Designing a minibinder against a bacterial thioesterase domain

This site on a bacterial thioesterase domain-containing protein poses a mixed chemical problem. A strand offers backbone groups that need hydrogen-bond partners, while the neighboring helices and loops set greasy side chains among polar and charged ones. A binder has to cover the greasy surface without stranding the polar groups.

Target sequence: MTAPDAPLSTDTLQACLSDWFAPWVQALGLRVESFQTDEVVLRLPQNDQLARIGGMVCGQAMMAAADTAMVLAIVTRLGTRRPMTTVQQNSSFLKPLSNQDALVTARVVRAGKNLVFGEIDIAGADDGKSVCRASTTYALL

Starting binder, 65 residues: DKFDFYGATFRIKSKQIEKDIYRVDVEIEDKNGKKYYFNFDVDVKKYYNGYYFDDINEKLKKFLQ

A model of the two together, with the target as the first chain:
Amino acid sequence: MTAPDAPLSTDTLQACLSDWFAPWVQALGLRVESFQTDEVVLRLPQNDQLARIGGMVCGQAMMAAADTAMVLAIVTRLGTRRPMTTVQQNSSFLKPLSNQDALVTARVVRAGKNLVFGEIDIAGADDGKSVCRASTTYALL
Amino acid sequence: DKFDFYGATFRIKSKQIEKDIYRVDVEIEDKNGKKYYFNFDVDVKKYYNGYYFDDINEKLKKFLQ
């Protein structure tokens, strides 16, 4: 993490992706596409292994990307890093992702003192079709 | 009887049960309404919630084979 109180930017959020998350999450190659207060869009690059395998591995990558995007969305609300943990994540897989990057859009729906509720949509970067929708609850520690 | 990921919903809950140890409960509902359940405990170490892929993948392999 850079020095305290540094302004948020796509570069500072990208640095968080290289530092805060487990190596296997970093290996997903997530890129910050855009952000604003309460919303982060991450790009999940097309991966030949995920495309060939489909189902299981692709879905696990999507769930990890959704959780990661939501952590960053919460940071855009708070303006700074804060300890937090996922209480729940409900993910519905609607259709296959075909040979394209995914865009993972995470939004803060409501933030109370101790709990944050979020929603995530994952869509194909080329065709804009939603392939997975998720809802989440995080505890702020 | 192979698991069809598409049309499925994953419901994942976690709670802390000891310092750095979380119990993760997973419910999967496939497109036909069939439900699968499993759980595991995970040491979160220093990372935000980044353990879903490793632990869930191992459990899913055993469950779906």

All structures and binding outcomes here come from calculation, not experiment. The starting binder pairs its first strand with target residues Val87 to Phe93, while a loop and a helix rest on the adjoining surface. Each step mutates the parent, meaning the best design so far.

1. The binder takes proline in place of Arg11, leucine in place of Tyr48 and phenylalanine in place of Asn49. Arg11 lies against target Asn90, Tyr48 nestles among target Trp20, Val71 and Arg81 to Met84, and Asn49 only grazes the surface. Predicted binding is much weaker, and no reliable complex emerges. Proline may disrupt the strand and leucine cannot replace tyrosine's hydroxyl, but their effects are not separable.

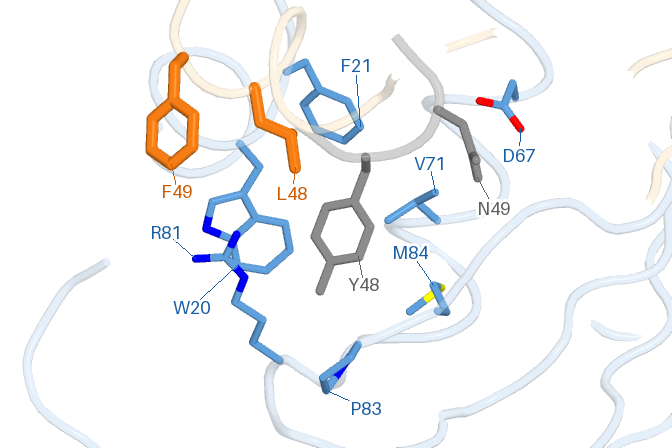
Leucine in place of Tyr48 and phenylalanine in place of Asn49, overlaid on the parent's pose near target Trp20, Val71 and Pro83, with old side chains gray, new ones orange and target residues blue. Only one of the repeated predictions is pictured each time, with dashes for its possible hydrogen bonds; some don't hold up in repeat predictions, and the text doesn't count them.

2. Asparagine goes in place of the binder's Leu60, a helix residue that brushes target Met56 and Gln60. The calculation disfavors it and cannot place the binder with confidence. So light a contact explains little; the leucine may instead support the binder's own fold.

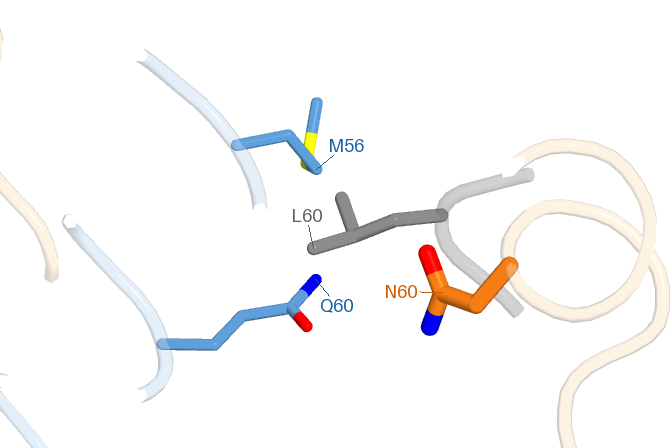
Asparagine in place of Leu60, overlaid on the parent's pose beside target Met56 and Gln60.

3. This step puts lysine in place of Gln16, glycine in place of Tyr52 and valine in place of Phe53. Gln16 has no lasting target contact, Tyr52 skims target Thr86, and Phe53 rests on target Trp24. The set is expected to hurt badly, and the binding mode becomes uncertain. Removing aromatic rings and introducing a flexible glycine plausibly undermines the helix.

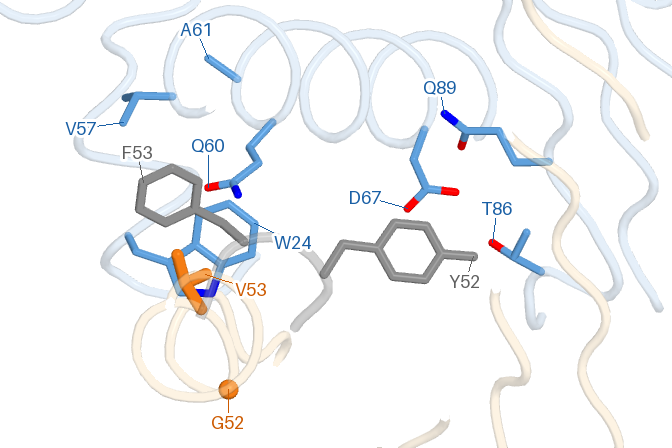
Glycine in place of Tyr52 and valine in place of Phe53, overlaid on the parent's pose near target Trp24 and Thr86.

4. The mutations are glutamine in place of Thr9, serine in place of Ile12 and valine in place of Tyr47. Thr9 hydrogen-bonds to target Ser92, Ile12 pairs its backbone with target Gln89, and Tyr47 covers target Ala22 and Pro23. Predicted binding is weaker. Ser12 keeps the pairing, but Gln9 touches Ser92 without the hydrogen bond and Val47 loses steady contact. Either loss could contribute, as could serine's poorer strand preference.

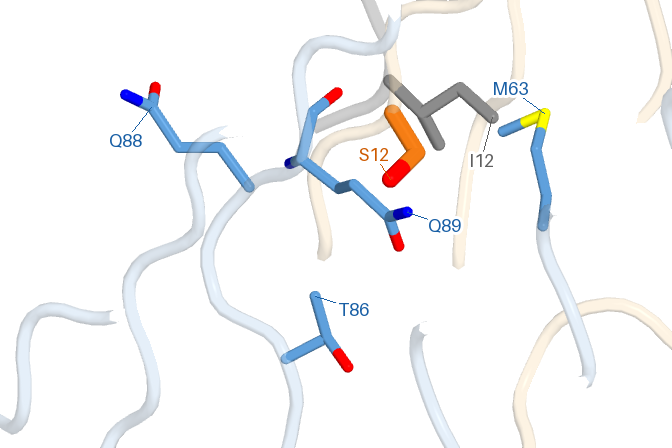
Serine in place of Ile12, with target Met63, Thr86, Gln88 and Gln89.

5. Phenylalanine goes in place of Tyr48 and methionine in place of Tyr51. In this binder loop, Tyr48 hydrogen-bonds to the backbone of target Arg82, while Tyr51 lightly meets target Trp24. The calculation strongly disfavors the pair and yields no trustworthy pose. As in step 1, position 48 loses its hydroxyl, which may matter in this arrangement, though neither step tests that alone.

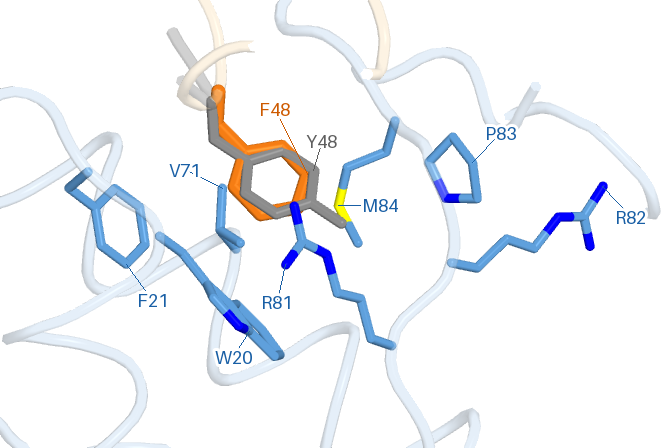
Phenylalanine in place of Tyr48, with target Trp20, Arg82, Pro83 and Met84.

6. The binder receives leucine in place of Ala8, aspartate in place of Tyr47 and glycine in place of Asn57. Ala8 pairs with the backbone of target Phe93, Tyr47 lies on target Ala22 and Pro23, and Asn57 hydrogen-bonds to target Gln60. Predicted binding is far weaker, with no dependable placement. Crowding at the strand, charge on a nonpolar patch and a loosened helix are all possible causes.

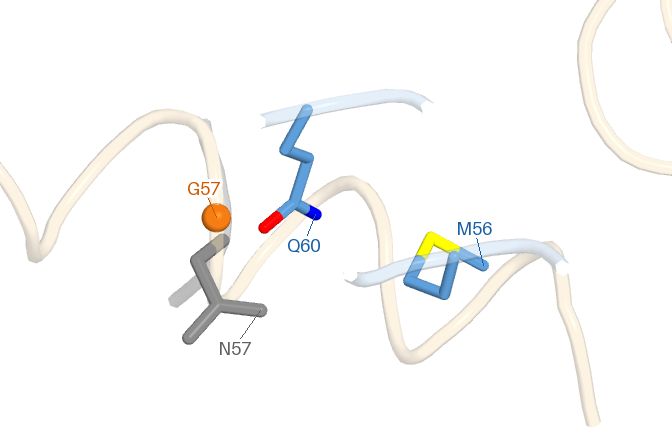
Glycine in place of Asn57, overlaid on the parent's pose beside target Met56 and Gln60.

7. Asparagine goes in place of Ser14, a binder strand residue that hydrogen-bonds to the backbones of target Thr86 and Val87. The calculation favors it, and this variant replaces the starting design as parent. Asn14 preserves those bonds and also presses against Thr86, while binder Asn49 gains a hydrogen bond to target Asp67. The longer polar side chain probably fills this spot more closely.

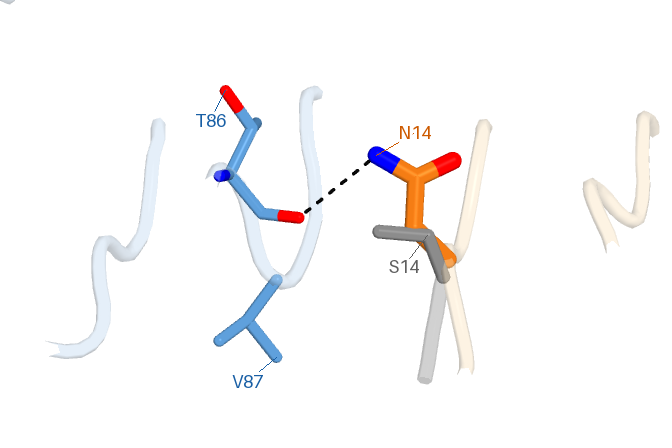
Asparagine in place of Ser14, with target Thr86 and Val87.

8. The step brings tyrosine in place of Phe5, isoleucine in place of Tyr6 and threonine in place of Lys61. Phe5 sits on target Gly59 and Phe93, Tyr6 spans target Leu94 to Pro96, and Lys61 makes no regular contact. Predicted binding is stronger, so all three carry forward. Tyr5 meets target Gly55, Cys58 and Phe93, Ile6 retains Lys95 and Pro96, and Thr61 remains clear. Elsewhere, binder Gly50 and Asp54 gain hydrogen bonds to target Asp67 and Gln60, respectively, while Asn49 loses its bond to Asp67. The benefit may come from this wider resettling.

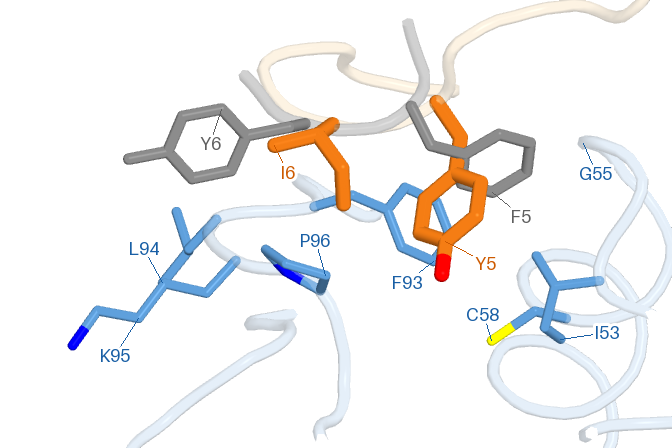
Tyrosine in place of Phe5 and isoleucine in place of Tyr6, with target Gly55, Cys58, Phe93, Lys95 and Pro96.

9. Lysine goes in place of Thr9, which hydrogen-bonds to target Ser92, and histidine in place of Asn57, which contacts target Met56 and Gln60. Together they are expected to hurt. His57 still bonds to Gln60 but leaves Met56, and Lys9 scarcely reaches the target strand. With step 4, this suggests that short threonine suits Ser92 better than long polar side chains do.

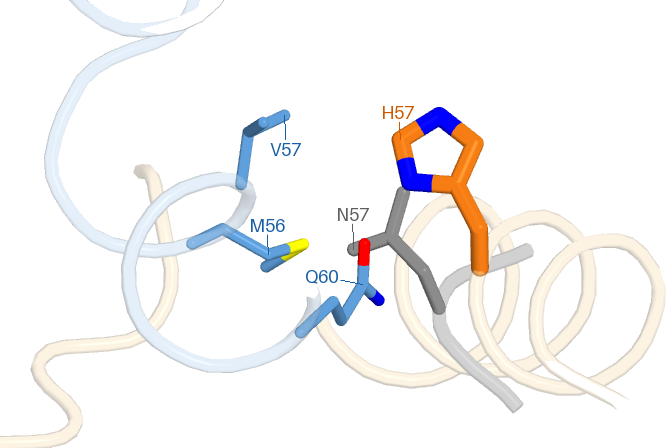
Histidine in place of Asn57, with target Met56, Val57 and Gln60.

10. The binder takes serine in place of Asn14, methionine in place of Asn49 and isoleucine in place of Asn57. Asn14 engages target Thr86 and Val87, Asn49 hydrogen-bonds to target Thr85 and Thr86, and Asn57 bonds to target Gln60. The combination is favored by the calculation and becomes the parent. The binder shifts: Met49 lies along target Arg81 to Pro83 and pairs its backbone with Met84, while Ile57 meets target Trp24, Gln60 and Met63. Binder Tyr51 picks up contacts as Tyr47 loses its own, and Ser14 keeps the strand bonds. Added nonpolar packing is a likely reason, and the result shows that Asn14 is not required.

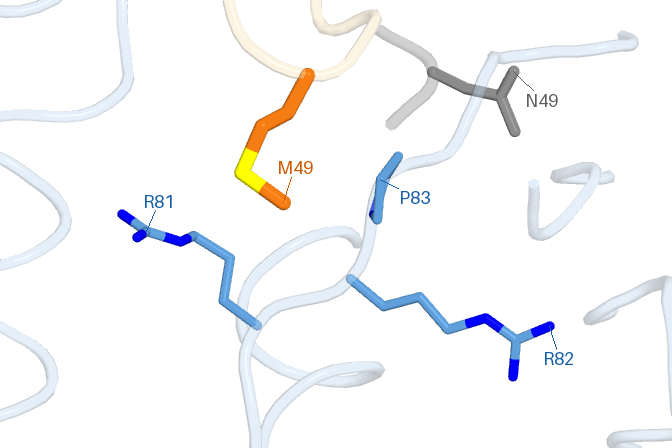
Methionine in place of Asn49, with the old binder overlaid on the new pose beside target Arg81, Arg82 and Pro83.

11. Arginine goes in place of Lys2, a binder loop residue without a persistent target contact. Predicted binding is essentially unchanged, and the parent stays. Arg2 just brushes target Gly54 and Gly55, and new contacts elsewhere with target Thr85 bring no evident gain. Exchanging positive side chains at the rim seems to matter little.

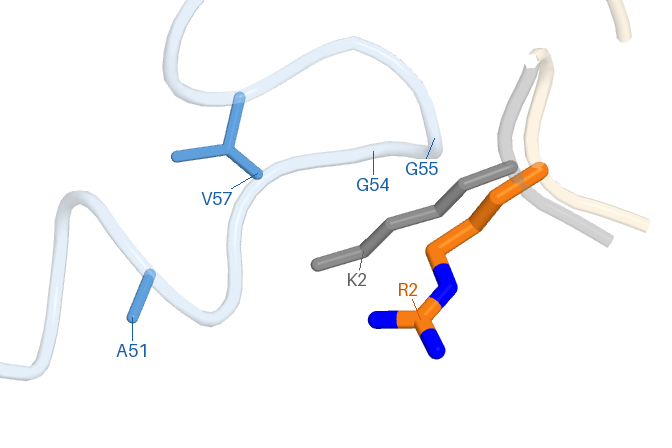
Arginine in place of Lys2, with target Gly54 and Gly55.

12. Valine goes in place of both Phe10 and Asp55. Phe10 sits against target Met63 and Phe93 and pairs with Ser91, whereas Asp55 has no steady partner on the target. The pair is expected to help and is carried forward. Val10 keeps those contacts, and Val55 stays off the interface. Binder Tyr5 now reaches Met63, though Tyr51 gives up some contacts. A smaller, strand-friendly residue may let the surfaces settle together, but Val55 could also contribute through the fold.

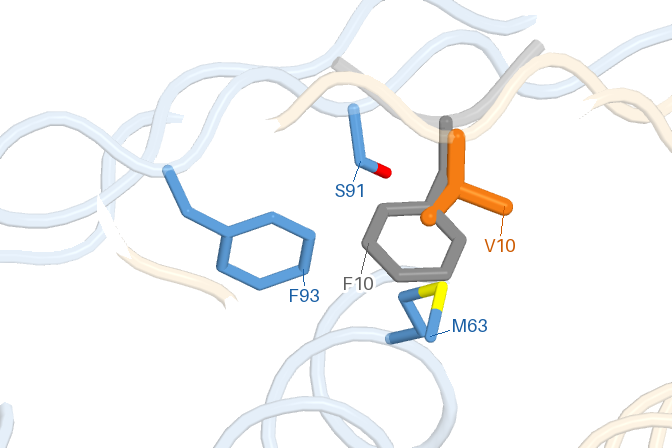
Valine in place of Phe10, with target Met63, Ser91 and Phe93.

13. The mutations are alanine in place of Val10, which touches target Met63 and Phe93, and valine in place of Ile57, which touches target Trp24, Gln60 and Met63. The calculation disfavors them. Ala10 no longer reaches Phe93, Val57 falls short of Met63, and binder Thr9 loses its bond to target Ser92. Trimming both side chains probably leaves this nonpolar patch underfilled.

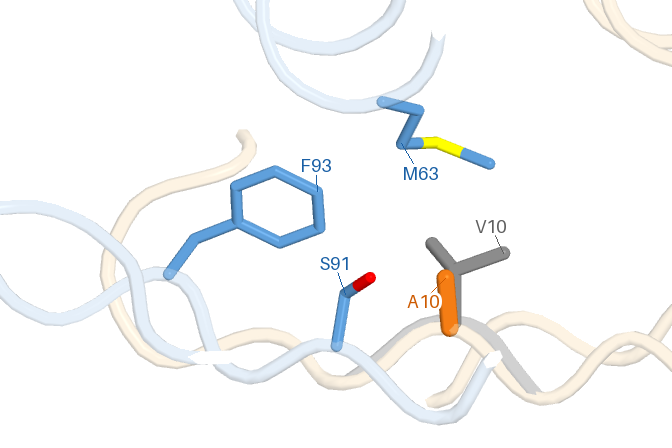
Alanine in place of Val10, with target Met63, Ser91 and Phe93.

14. Tyrosine goes in place of the binder's Ile6, which rests on target Lys95 and Pro96, restoring the starting residue. Predicted binding is much weaker. Tyr6 turns to target Met56 and the Gly55 backbone, and distant binder Met49 loses its hold on target Arg81 to Pro83. Since tyrosine did reach Lys95 and Pro96 in the starting design, the penalty probably reflects a poor fit to the present arrangement.

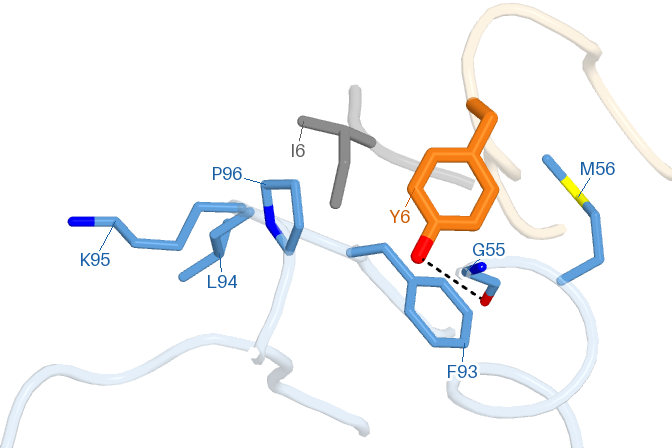
Tyrosine in place of Ile6, with target Gly55, Met56, Lys95 and Pro96.

15. This step puts arginine in place of Phe3, lysine in place of Arg11 and leucine in place of Ile12. Phe3 has no consistent target contact, Arg11 leans on target Asn90, and Ile12 pairs with target Gln89. The set is strongly disfavored by the calculation. Lys11 and Leu12 retain these contacts, with Leu12 adding packing on target Gln88 and Gln89, and Arg3 stays clear. Binder Tyr5, however, loses target Gln60 and Met63. The local contacts do not explain so large a drop.

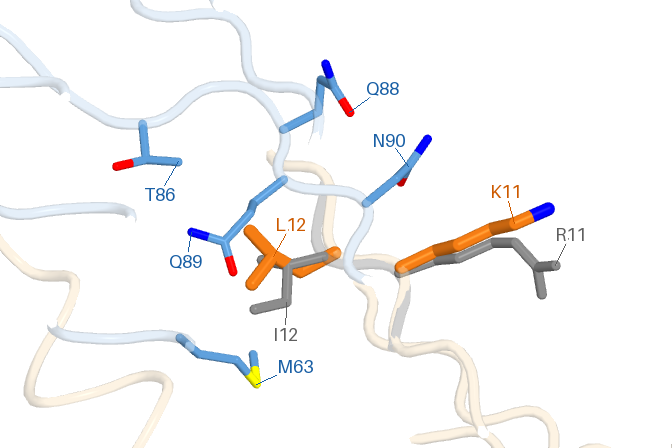
Lysine in place of Arg11 and leucine in place of Ile12, with target Gln88, Gln89 and Asn90.

16. Methionine goes in place of Ile6, the partner of target Lys95 and Pro96, and leucine in place of Lys13, which skims target Val87 and Gln88. These are expected to hurt considerably. Neither new residue holds a contact, and binder Thr9's bond to target Ser92 disappears. As in step 14, position 6 leaves Lys95 and Pro96, suggesting that compact isoleucine anchors this loop better, although Leu13 may share the cost.

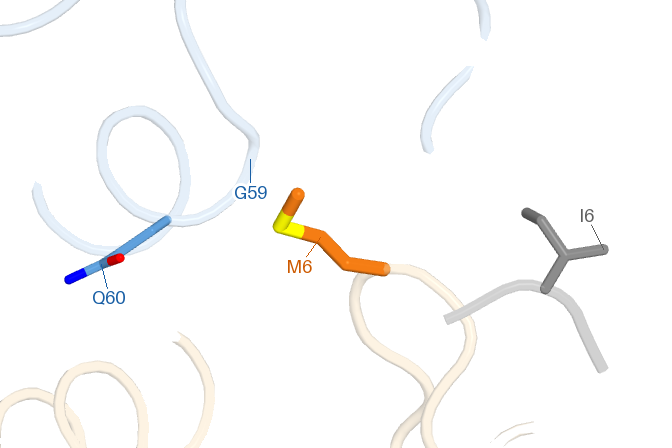
Methionine in place of Ile6, with the old binder overlaid on the new pose near target Gly59 and Gln60.

17. The binder receives lysine in place of Val10, methionine in place of Arg11 and arginine in place of Tyr51. Val10 contacts target Met63 and Phe93, Arg11 contacts target Asn90, and Tyr51 lies on target Phe21 and Val71 while hydrogen-bonding to Asp67. Predicted binding is far weaker, and no convincing complex forms. Burying charges against nonpolar surfaces is a likely cost, even with Asp67 nearby.

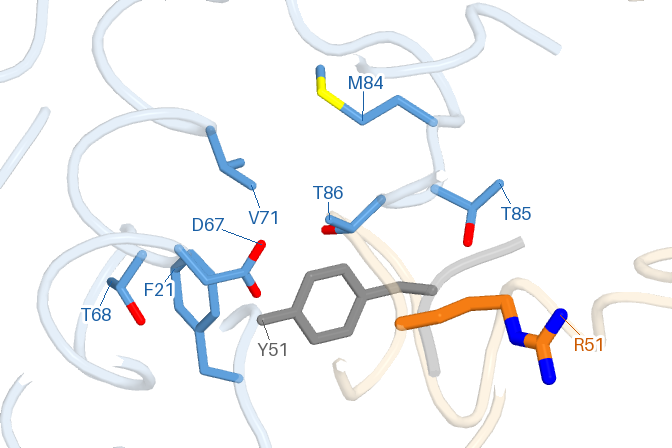
Arginine in place of Tyr51, with target Phe21, Asp67 and Val71.

18. Histidine goes in place of the binder's Lys13, which makes glancing contact with target Val87 and Gln88. The calculation is indifferent, and the parent is retained. His13 touches the same residues just as lightly, so this position appears to contribute little directly.

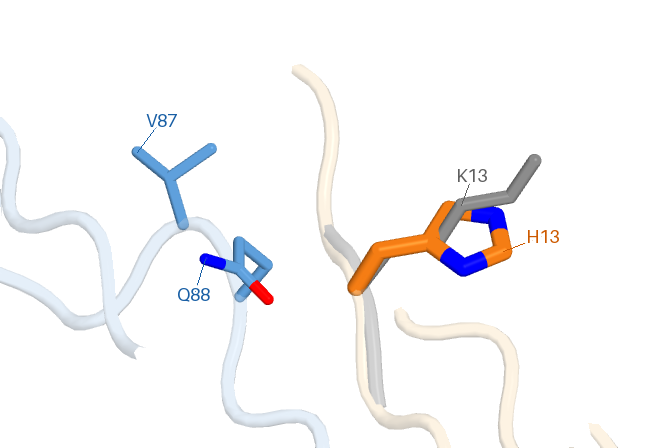
Histidine in place of Lys13, with target Val87 and Gln88.

The best design overall comes from step 12. It differs from the start at Tyr5, Ile6, Val10, Met49, Val55, Ile57 and Thr61. Its modelled interface is confident, and its predicted binding is much stronger than the starting binder's.

Final sequence: DKFDYIGATVRIKSKQIEKDIYRVDVEIEDKNGKKYYFNFDVDVKKYYMGYYFDVIIEKLTKFLQ

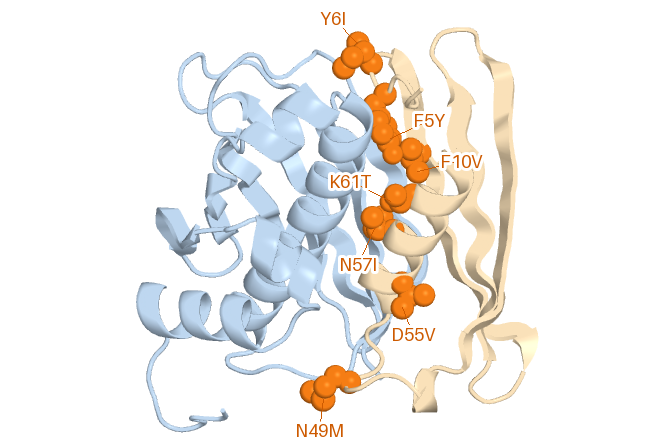
The whole final complex, with the target pale blue, the binder pale orange and side chains that differ from the start as orange spheres.

The predictions favor a binder whose residues 7 to 14 pair along the target strand from Phe93 to Val87, with short polar side chains at positions 9 and 14 for target Ser92 and Thr86. The target's Trp24, Met63 and Phe93 are best covered by nonpolar groups of fitting size: tyrosine at binder position 5, valine at 10 and isoleucine at 57. Isoleucine at 6, against target Lys95 and Pro96, has the most direct support, since the other choices arrive in combinations.

At the far end, the favored design lays Met49 along target Arg81 to Met84 and uses Tyr51 to cover target Phe21 and Val71 while bonding to Asp67. The calculations argue against charge at positions 10 and 51, shrinking 10 and 57 together, long side chains at 9, proline in the pairing strand, and glycine in the helix or a polar residue at 60. They also suggest caution with Tyr48, whose replacements accompany large predicted losses in the starting pose, although it is not among the final design's main contacts.